# An antibody Fv against an Enterococcus CDI immunity protein

Our target was a CDI immunity protein domain-containing protein from Enterococcus, or possibly one domain of it. The site joined an acidic patch to a partly hydrophobic helix and the loop beyond.

Target sequence: MMMEQDGKRVGGDSDHWIYLTNLKAYNEGFLLGVYLHFPFDEEDLAQAYQTICVGNEFVDEFGYSYEEYFITDYDVPFSVGEYDFPQSLAERFIKAVYKFDLNRK

Starting antibody Fv: VH: EVQLVESGGGVVQPGGSLRLSCAASGFTGPIIGMSWIRQAPGKGLEWVSGITAFGLTTYYRDSVKGRFTISRDNSRKTLYLQMNSLRAEDTAVYYCARKDLPKGSLEITRYWGQGTTVTVSS VL: DIVMTQTPLSLPVTPGEPASISCRSNQDLLYSNGNTYLEWYLQKPGQSPRLLIYKVSNRASGVPDRFSGSGAGTDFTLRISRVEAEDVGVYYCMQDLLDTPTFGQGTKVDIK

The two are predicted to dock like this:
Amino acid sequence: MMMEQDGKRVGGDSDHWIYLTNLKAYNEGFLLGVYLHFPFDEEDLAQAYQTICVGNEFVDEFGYSYEEYFITDYDVPFSVGEYDFPQSLAERFIKAVYKFDLNRK
Amino acid sequence: EVQLVESGGGVVQPGGSLRLSCAASGFTGPIIGMSWIRQAPGKGLEWVSGITAFGLTTYYRDSVKGRFTISRDNSRKTLYLQMNSLRAEDTAVYYCARKDLPKGSLEITRYWGQGTTVTVSS
Amino acid sequence: DIVMTQTPLSLPVTPGEPASISCRSNQDLLYSNGNTYLEWYLQKPGQSPRLLIYKVSNRASGVPDRFSGSGAGTDFTLRISRVEAEDVGVYYCMQDLLDTPTFGQGTKVDIK
């Protein structure tokens, strides 16, 4: 059985994003992910985690938590690693906008 | 309306400590970079310290390194400057400054608070 | 550190006449993306600084068109085509090329 939560948008208003995926759910055969759009802040990131059930309050039938994420897709003009910290990516995006004029109308 | 309001200034003896706060309100876009800039009486502007959006990186001018600590609490939308081992030359008005990326904009906007006064005297 | 040097430090002006302020850096302010990160600020008496010009020549929102910026590399100029009484205050150039911005010394503009 696939548990999937399609494409709920969180974060900023740009066309640049990461697709944040629940790692434990993925390993269990469920696709549970969210588009997190740049620019985003800590509240947006927390909302993204809640949306995909990432956190120590989300547990399986044996009490093991769904605390882990990974990045399975992205649309930014810089490379993104699967386990990059979203906070680091948000800061890289801000710097890229300031130095490279990446903000789209 | 966008506002930056500094507080925590005062009069302190050399070697003393103060903690400055800067409360941000009316911002609807993401917080980006914030900094402290100071101005001694009758003198020019001097950048003191900066911090990135999530606080992952902090920057200091050499003369305050080891004595001052910048931090932020994004849940409270507040910037801090902990100032220890204060010296007479730290006497200044301290401004909070913010860079913001407004929604749908190609430009980074810049905001300044009204300042809070720190006087270090014996 | 990038050192910003302004001239003159004091500039008496007559309303209606043009004025110029020079700013020089000790290293090139051109970033690898082709932008030059030089800003101009005005601090009116008793007020916080206000951004006038960013990236050498772009006027910030709400800044009158009598203000213009020019320059490249290490040499930059702010011009006021027709000085008005409300233009008095201290003008600063600032570099924002690296992670540690620095200001020039300031140019005090006063009515003669």
């Amino acid at each position: 059985m696939m548990m999937e939560q399609d494409g709920k948008r969180v974060g900023g208003d740009s066309d640049h994003w990461i697709y944040l995926t629940n790692l434990k759910a993925y390993n269990e055969g469920f696709l549970l992910g969210v588009y997190l759009h740049f620019p985003f802040d800590e509240e947006d990131l927390a909302q993204a985690y809640q949306t995909i059930c990432v956190g120590n309050e989300f547990v399986d039938e044996f009490g093991y938590s769904y605390e882990e994420y990974f990045i399975t897709d992205y649309d930014v003009p810089f490379s993104v690693g699967e386990y990059d910290f979203p906070q680091s990516l948000a800061e890289r995006f801000i710097k890229a906008v300031y130095k490279f004029d990446l903000n789209r109308k | 309306e966008v506002q930056l309001v500094e507080s925590g200034g005062g009069v302190v003896q050399p070697g003393g400590s103060l903690r400055l706060s800067c409360a941000a309100s009316g911002f609807t876009g993401p917080i980006i970079g914030m900094s402290w800039i100071r101005q001694a009486p009758g003198k020019g502007l001097e950048w003191v310290s900066g911090i990135t959006a999530f606080g992952l990186t902090t920057y200091y001018r050499d003369s305050v390194k080891g004595r001052f600590t910048i931090s932020r609490d994004n849940s409270r939308k507040t910037l801090y400057l902990q100032m220890n081992s204060l010296r007479a030359e730290d006497t200044a008005v301290y401004y909070c400054a913010r860079k913001d990326l407004p929604k749908g904009s190609l430009e980074i906007t810049r905001y300044w608070g009204q300042g809070t006064t720190v006087t270090v005297s014996s | 550190d990038i050192v910003m040097t302004q001239t003159p430090l004091s500039l008496p002006v007559t309303p209606g006449e043009p004025a110029s302020i020079s700013c020089r850096s000790n290293q090139d302010l051109l970033y690898s993306n082709g932008n030059t990160y030089l800003e101009w600020y005005l601090q009116k008496p008793g007020q916080s600084p206000r951004l006038l010009i960013y990236k050498v020549s772009n006027r910030a929102s709400g800044v009158p068109d009598r203000f213009s910026g020019s320059g490249a590399g290490t040499d930059f100029t702010l011009r006021i085509s027709r000085v008005e009484a409300e233009d008095v205050g201290v003008y600063y150039c600032m570099q924002d090329l690296l992670d540690t911005p620095t200001f020039g010394q300031g140019t005090k503009v006063d009515i003669k």

Every structure and binding effect here was computed, and none was tested experimentally. Numbering runs sequentially along each chain. Binder residues are labelled VH or VL, and unlabelled residues belong to the target.

At the outset, VH Phe54 lay against Phe40, Asp41, Glu42, Gln87, Ala90 and Glu91. CDR-H3 reached Val97 and Tyr98, while the VL loops gathered around Tyr98 through Asp101. Each mutant was compared with the best design so far, which I'll call the working design.

## VH A53L

Following VH A53L, the binder was predicted to bind about as strongly as before. This CDR-H2 alanine had grazed Glu91 and Ile94, whereas leucine reached Asp41. Elsewhere, VH Gly104 gained a backbone hydrogen bond to Asp13 and VH Leu106 lost its packing against Arg104. These changes may have cancelled, and the edit was dropped.

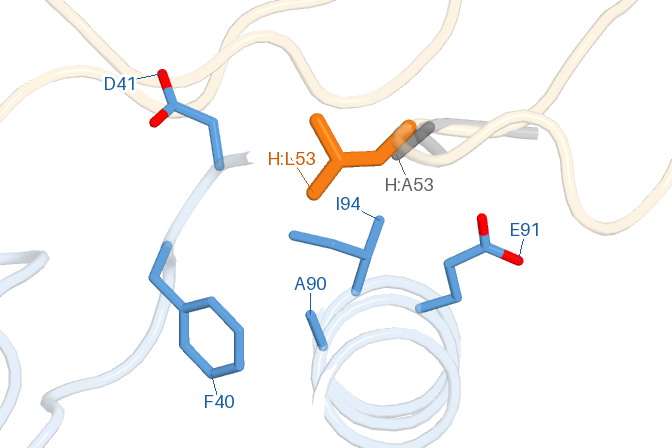
VH A53L near Asp41, Glu91 and Ile94, with the old side chain gray, the new one orange and target residues blue. The close-ups each come from a single predicted structure, whose polar contacts are dashed; only those that persist from model to model count as bonds in the text.

## VH F54L, L101F and VL Y31I, Y37F

When these edits entered the working design, predicted binding was greatly weakened. VH Phe54 had rested by the acidic patch, VH Leu101 against Pro39 and Val97, and both VL tyrosines against the target's Lys99. The mutant could not be placed reliably, and no single edit could be blamed.

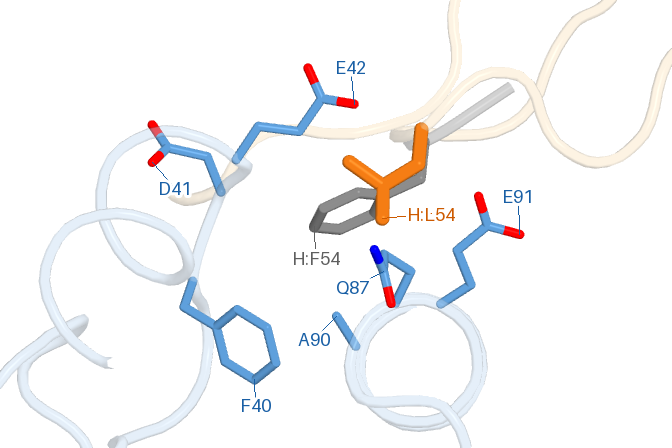
VH F54L laid onto the earlier pose, near Phe40, Gln87 and Glu91.

## VH G55L

With VH G55L, the computed outcome was a steep decline. The CDR-H2 glycine had hydrogen-bonded to Glu91 through its backbone, and the mutant had no dependable pose. Glycine fits spaces and backbone angles that leucine cannot, so crowding or loop strain was a plausible cause.

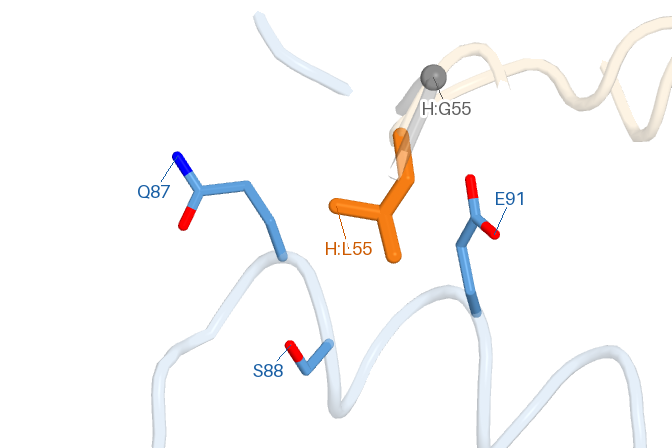
VH G55L beside Gln87, Ser88 and Glu91.

## VH F54Y, K99G and VL L97F

These edits rendered the binder far less potent in the prediction. They added a hydroxyl to the closely packed VH Phe54 ring, removed a VH side chain bordering Tyr98, and enlarged VL Leu97, whose backbone had bonded to the target's Lys99. The new contacts were too uncertain to separate these effects.

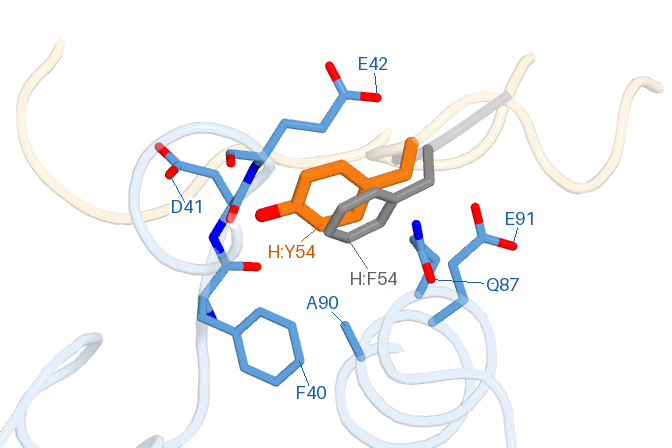
VH F54Y overlaid on the earlier pose, near Asp41, Glu42 and Gln87.

## VH L101V, I108F and VL E39M

After these edits, the binder was expected to bind more weakly. In CDR-H3, VH Leu101 had covered Pro39 and Val97, and VH Ile108 had leaned on Tyr98, which VL Glu39 only brushed. No clear pose emerged, though the reshaped side chains may have fitted this hydrophobic surface less well.

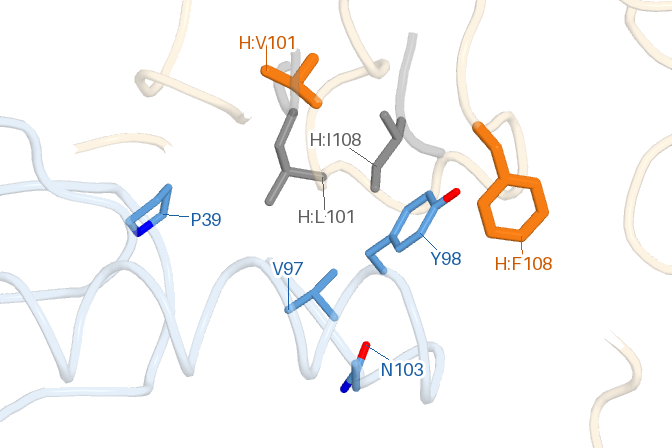
VH L101V and I108F with Pro39, Val97 and Tyr98.

## VL Y37R

When VL Y37R was introduced, modelled binding fell sharply. This CDR-L1 tyrosine had hydrogen-bonded to the Tyr98 backbone and rested against Tyr98 and Lys99. Arginine gave no trustworthy pose, perhaps because it replaced a flat ring with a flexible positive charge beside the target's lysine.

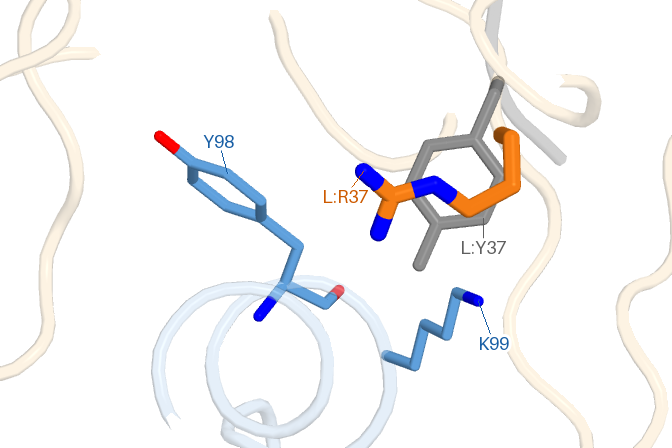
VL Y37R beside the target's Tyr98 and Lys99.

## VH P30V

The edit VH P30V brought a predicted improvement and was carried into the working design. In CDR-H1, proline and valine both touched Pro39, so the contacts did not explain the gain. Releasing proline's backbone constraint may have let the loop settle more comfortably.

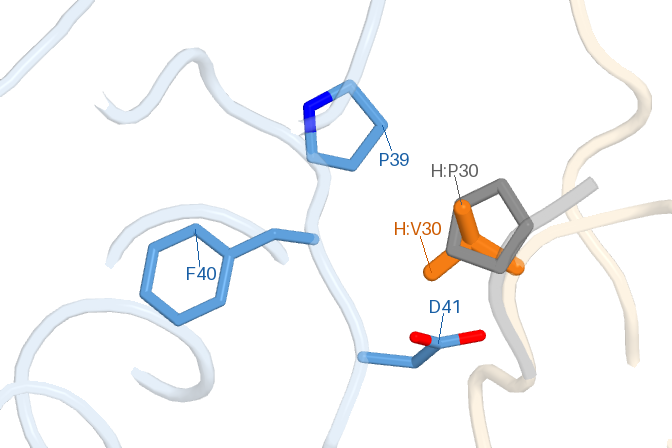
VH P30V beside Pro39, Phe40 and Asp41.

## VH L106F

VH L106F left the binder's predicted potency about the same. In the working design, this CDR-H3 leucine only skimmed Asn103 and Arg104. Phenylalanine settled against Asn103, but that contact apparently added little, and the edit was not kept.

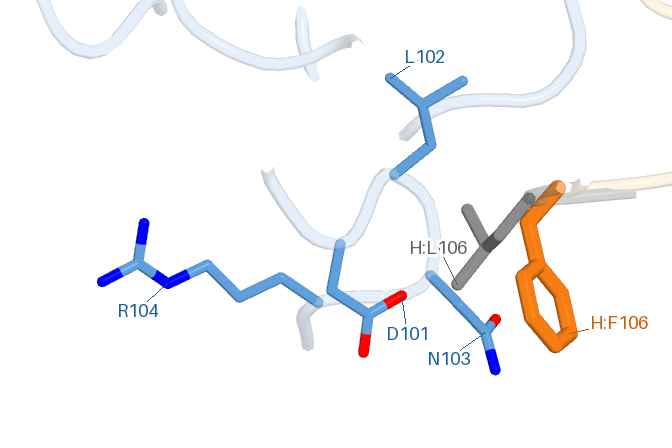
VH L106F near Leu102, Asn103 and Arg104.

## VH T52S, K99V, L106F, I108P

Following these edits, the mutant was predicted to bind more strongly, and it became the working design. VH Ser52 kept threonine's hydrogen bond to Glu91, VH Val99 stayed at the fringe of Tyr98, and VH Pro108 preserved the packing against that ring, although VL Tyr37 lost its own.

VH Phe106 now reached Val97 and Leu102 as well as Asn103. Since VH L106F alone had been neutral, its companions may have steered the ring toward hydrophobic surface, but the credit belonged to the whole set.

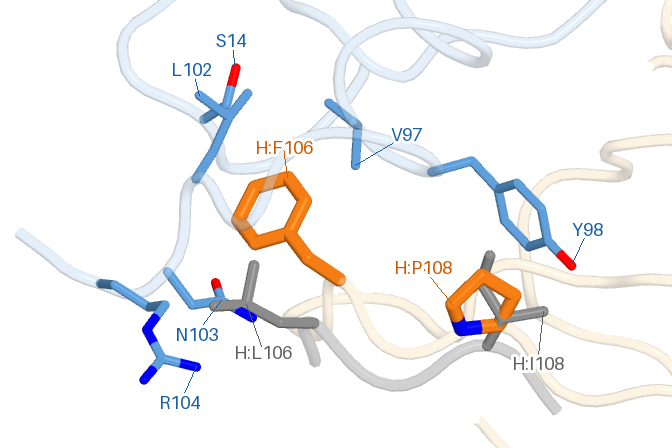
VH L106F and I108P with Val97, Tyr98, Leu102 and Asn103.

## VH A53L

When VH A53L was introduced into this newer working design, predicted binding weakened. Leucine again reached Asp41, where alanine had only grazed Glu91 and Ile94, and VH Gly104 again bonded to Asp13. This time the pose shifted: VL Asn33 lost its packing against the target's Lys99, and VL Tyr37 its bond to the Tyr98 backbone. Bulk in VH seemed to disturb VL, and alanine stayed.

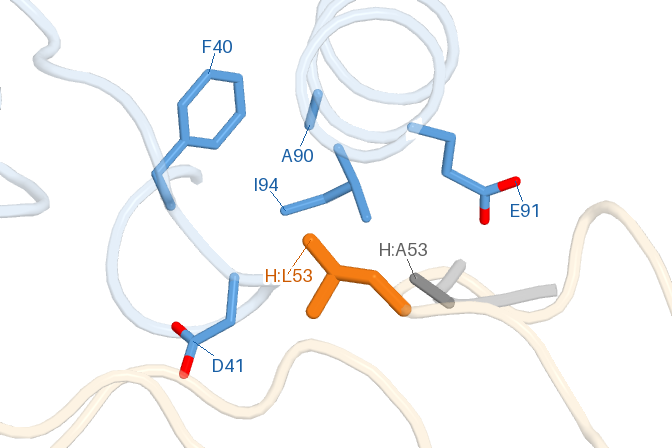
VH A53L among Phe40, Asp41, Ala90 and Glu91.

## VH I31M and VL D96R, L97I, D99Q

For these edits, the computed outcome was a large decline. VH Ile31 and VL Asp99 had been peripheral, but VL Asp96 had hydrogen-bonded to Tyr98, and the backbones of VL Asp96 and Leu97 had held the target's Lys99. The pose became uncertain. Making CDR-L3 more positive near the target's Lys95 and Lys99 may have been unfavorable.

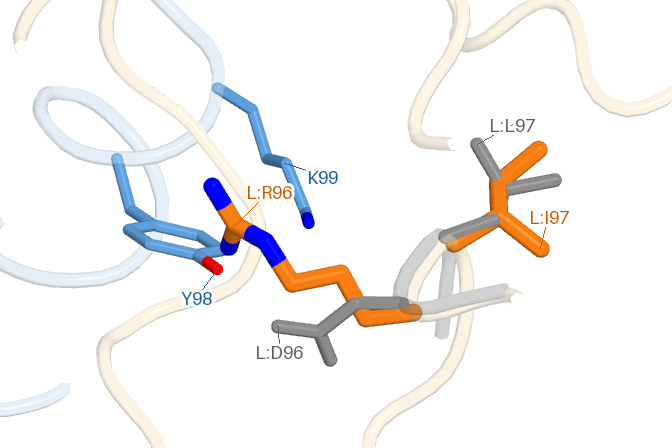
VL D96R and L97I laid onto the earlier pose, beside the target's Tyr98 and Lys99.

## VH F54L and VL Y37S, L97A, D99P

These edits made the binder much less potent in the model, with no reliable placement. They removed rings that had met the acidic patch and the target's Lys99, and altered CDR-L3, whose backbone had also held that lysine. Losing support in both chains plausibly contributed.

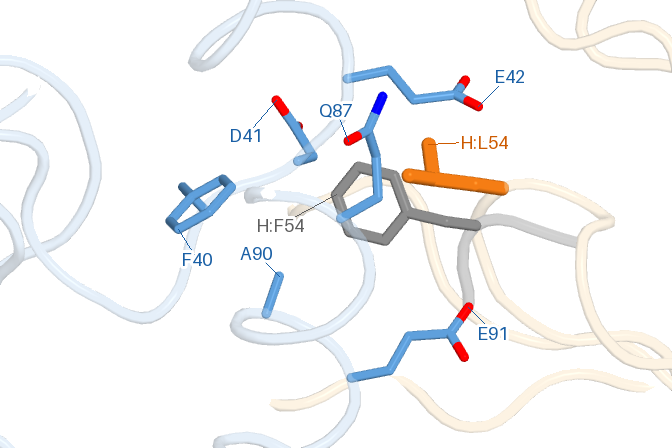
VH F54L overlaid on the earlier pose, near Phe40, Glu42 and Ala90.

## VH F54G, F106T and VL Y37Q, D99W

Following these edits, the binder was predicted to bind far more weakly. Aromatic side chains disappeared from beside the target's Phe40, Val97 and Lys99, while tryptophan replaced an aspartate near Lys95. The new contacts were unresolved, so lost packing remained only a likely explanation.

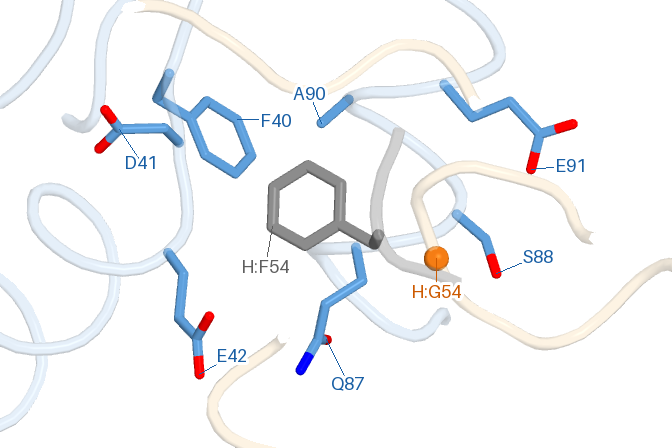
VH F54G with Phe40, Asp41, Gln87 and Glu91.

## VH G55L, L56I, V99I and VL N33D

Once these edits were introduced, computed binding was severely weakened and the pose was unclear. VH Leu56 had lain along Gln87, Ser88 and Glu91, VH Val99 had brushed Tyr98, and VL Asn33 had bonded to the target's Lys99 backbone. Aspartate lacks asparagine's hydrogen-bond donor, but VH G55L, already damaging alone, might have sufficed.

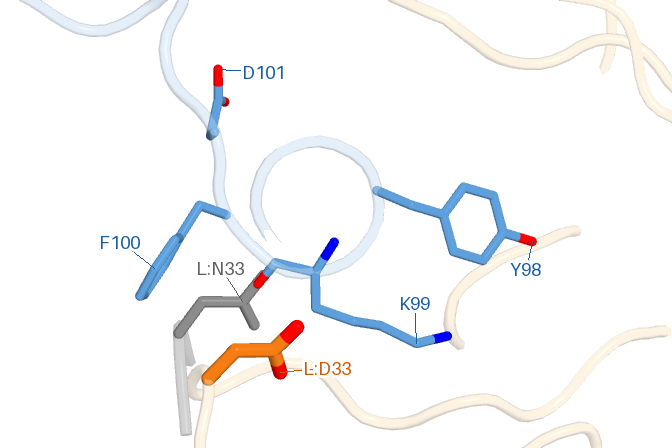
VL N33D laid onto the earlier pose, near the target's Lys99, Phe100 and Asp101.

## VH F54Y, L56K and VL Y31K, Y37R

With these edits, the predicted result was a major decline, without a credible pose. The original VH residues had both touched Gln87 and Glu91, and the VL tyrosines had flanked the target's Lys99. Positive charges there could have repelled that lysine, consistent with VL Y37R alone.

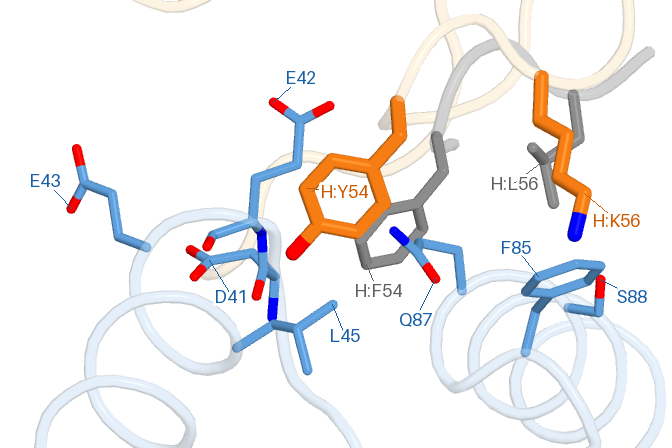
VH F54Y and L56K overlaid on the earlier pose, near Glu42, Gln87 and Ser88.

## VH A53L, T57S, R110F

These edits lowered the binder's expected potency and were discarded. VH Leu53 now met Ala90, VH Ser57 stayed marginal to Glu91, and VH Phe110 made no lasting contact where arginine had brushed Tyr98. The pose moved, adding contacts to Asp13 and a salt bridge from VH Lys77 to Asp41, while VL Asp96 stopped packing against Tyr98. The gains apparently did not compensate.

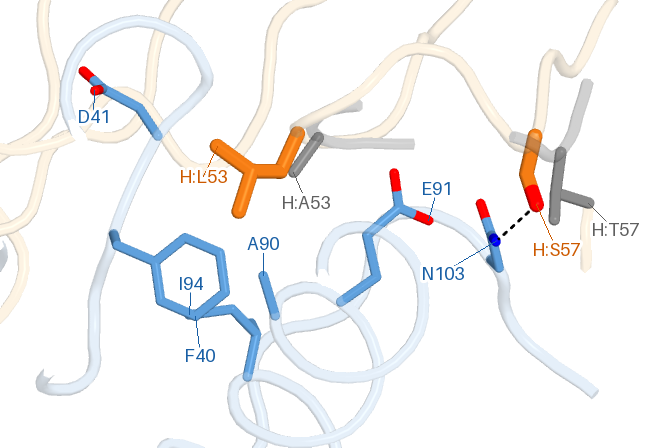
VH A53L and T57S with Asp41, Ala90 and Glu91.

## VH G33I, G104S and VL Y37F

Following these edits, the mutant was predicted to bind more strongly and became the working design. VH Ile33, like the glycine, made no consistent target contact, and VH Ser104 traded a faint touch on Asp13 for one on Arg104. VL Phe37 gave up the hydrogen bond to Tyr98 but stayed against the target's Lys99.

New packing joined VH Lys103 to Gly12, VH Phe106 to Arg104 and VL Tyr31 to Phe100, while VL Asn33 and VL Asp96 lost packing against Lys99 and Tyr98, respectively. The loops may have resettled, but no edit could be credited alone.

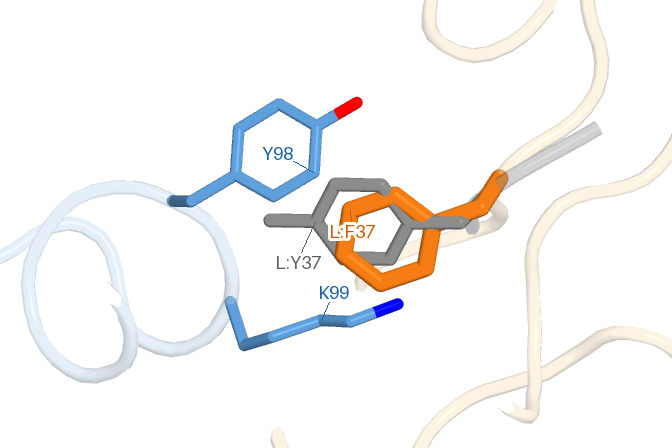
VL Y37F beside the target's Tyr98 and Lys99.

## The resulting design

That mutant was the overall best, with a confidently modelled interface and far better predicted binding than the start. It carried VH P30V, G33I, T52S, K99V, G104S, L106F and I108P, together with VL Y37F.

Final sequence: VH: EVQLVESGGGVVQPGGSLRLSCAASGFTGVIIIMSWIRQAPGKGLEWVSGISAFGLTTYYRDSVKGRFTISRDNSRKTLYLQMNSLRAEDTAVYYCARVDLPKSSFEPTRYWGQGTTVTVSS VL: DIVMTQTPLSLPVTPGEPASISCRSNQDLLYSNGNTFLEWYLQKPGQSPRLLIYKVSNRASGVPDRFSGSGAGTDFTLRISRVEAEDVGVYYCMQDLLDTPTFGQGTKVDIK

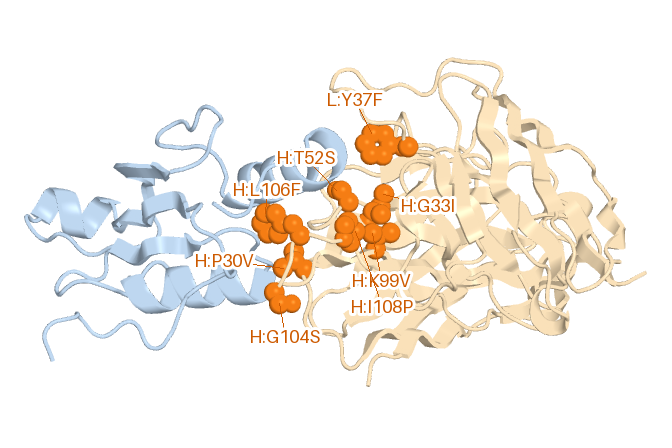
The whole final complex, with the target pale blue, the binder pale orange and side chains differing from the start as orange spheres.

## What this target wanted

Around Glu91 and the acidic patch, the predictions favored VH Phe54 and Leu56 for packing, a small hydroxyl side chain at VH 52, and compact residues at VH 53 and 55. VH Val30 covered Pro39 through Asp41, while VH Arg72, Lys77 and Lys103 paired with Glu42, Glu43 and Asp44 in the final model.

Along the helix and following loop, they favored hydrophobic side chains: VH Ile32 against Ile94, VH Leu101 against Val97, and VH Pro108 against Tyr98. VH Phe106 spread across Phe93, Val97 and Leu102, though it improved the prediction only as part of a set.

Around the target's Lys99, they favored aromatic rings at VL 31 and 37, hydrogen bonds from VL Asn33 and Asn35, and an acidic CDR-L3 with VL Asp96 and Asp99. The hydroxyl at VL 37 appeared dispensable in the final context.

The predictions argued against bulk at VH 55, extra bulk at VH 53, which was neutral at best, and positive charge beside the target's Lys99. Every mutant replacing VH Phe54 also fared far worse. Those always carried other edits, so keeping that ring was a prudent inference.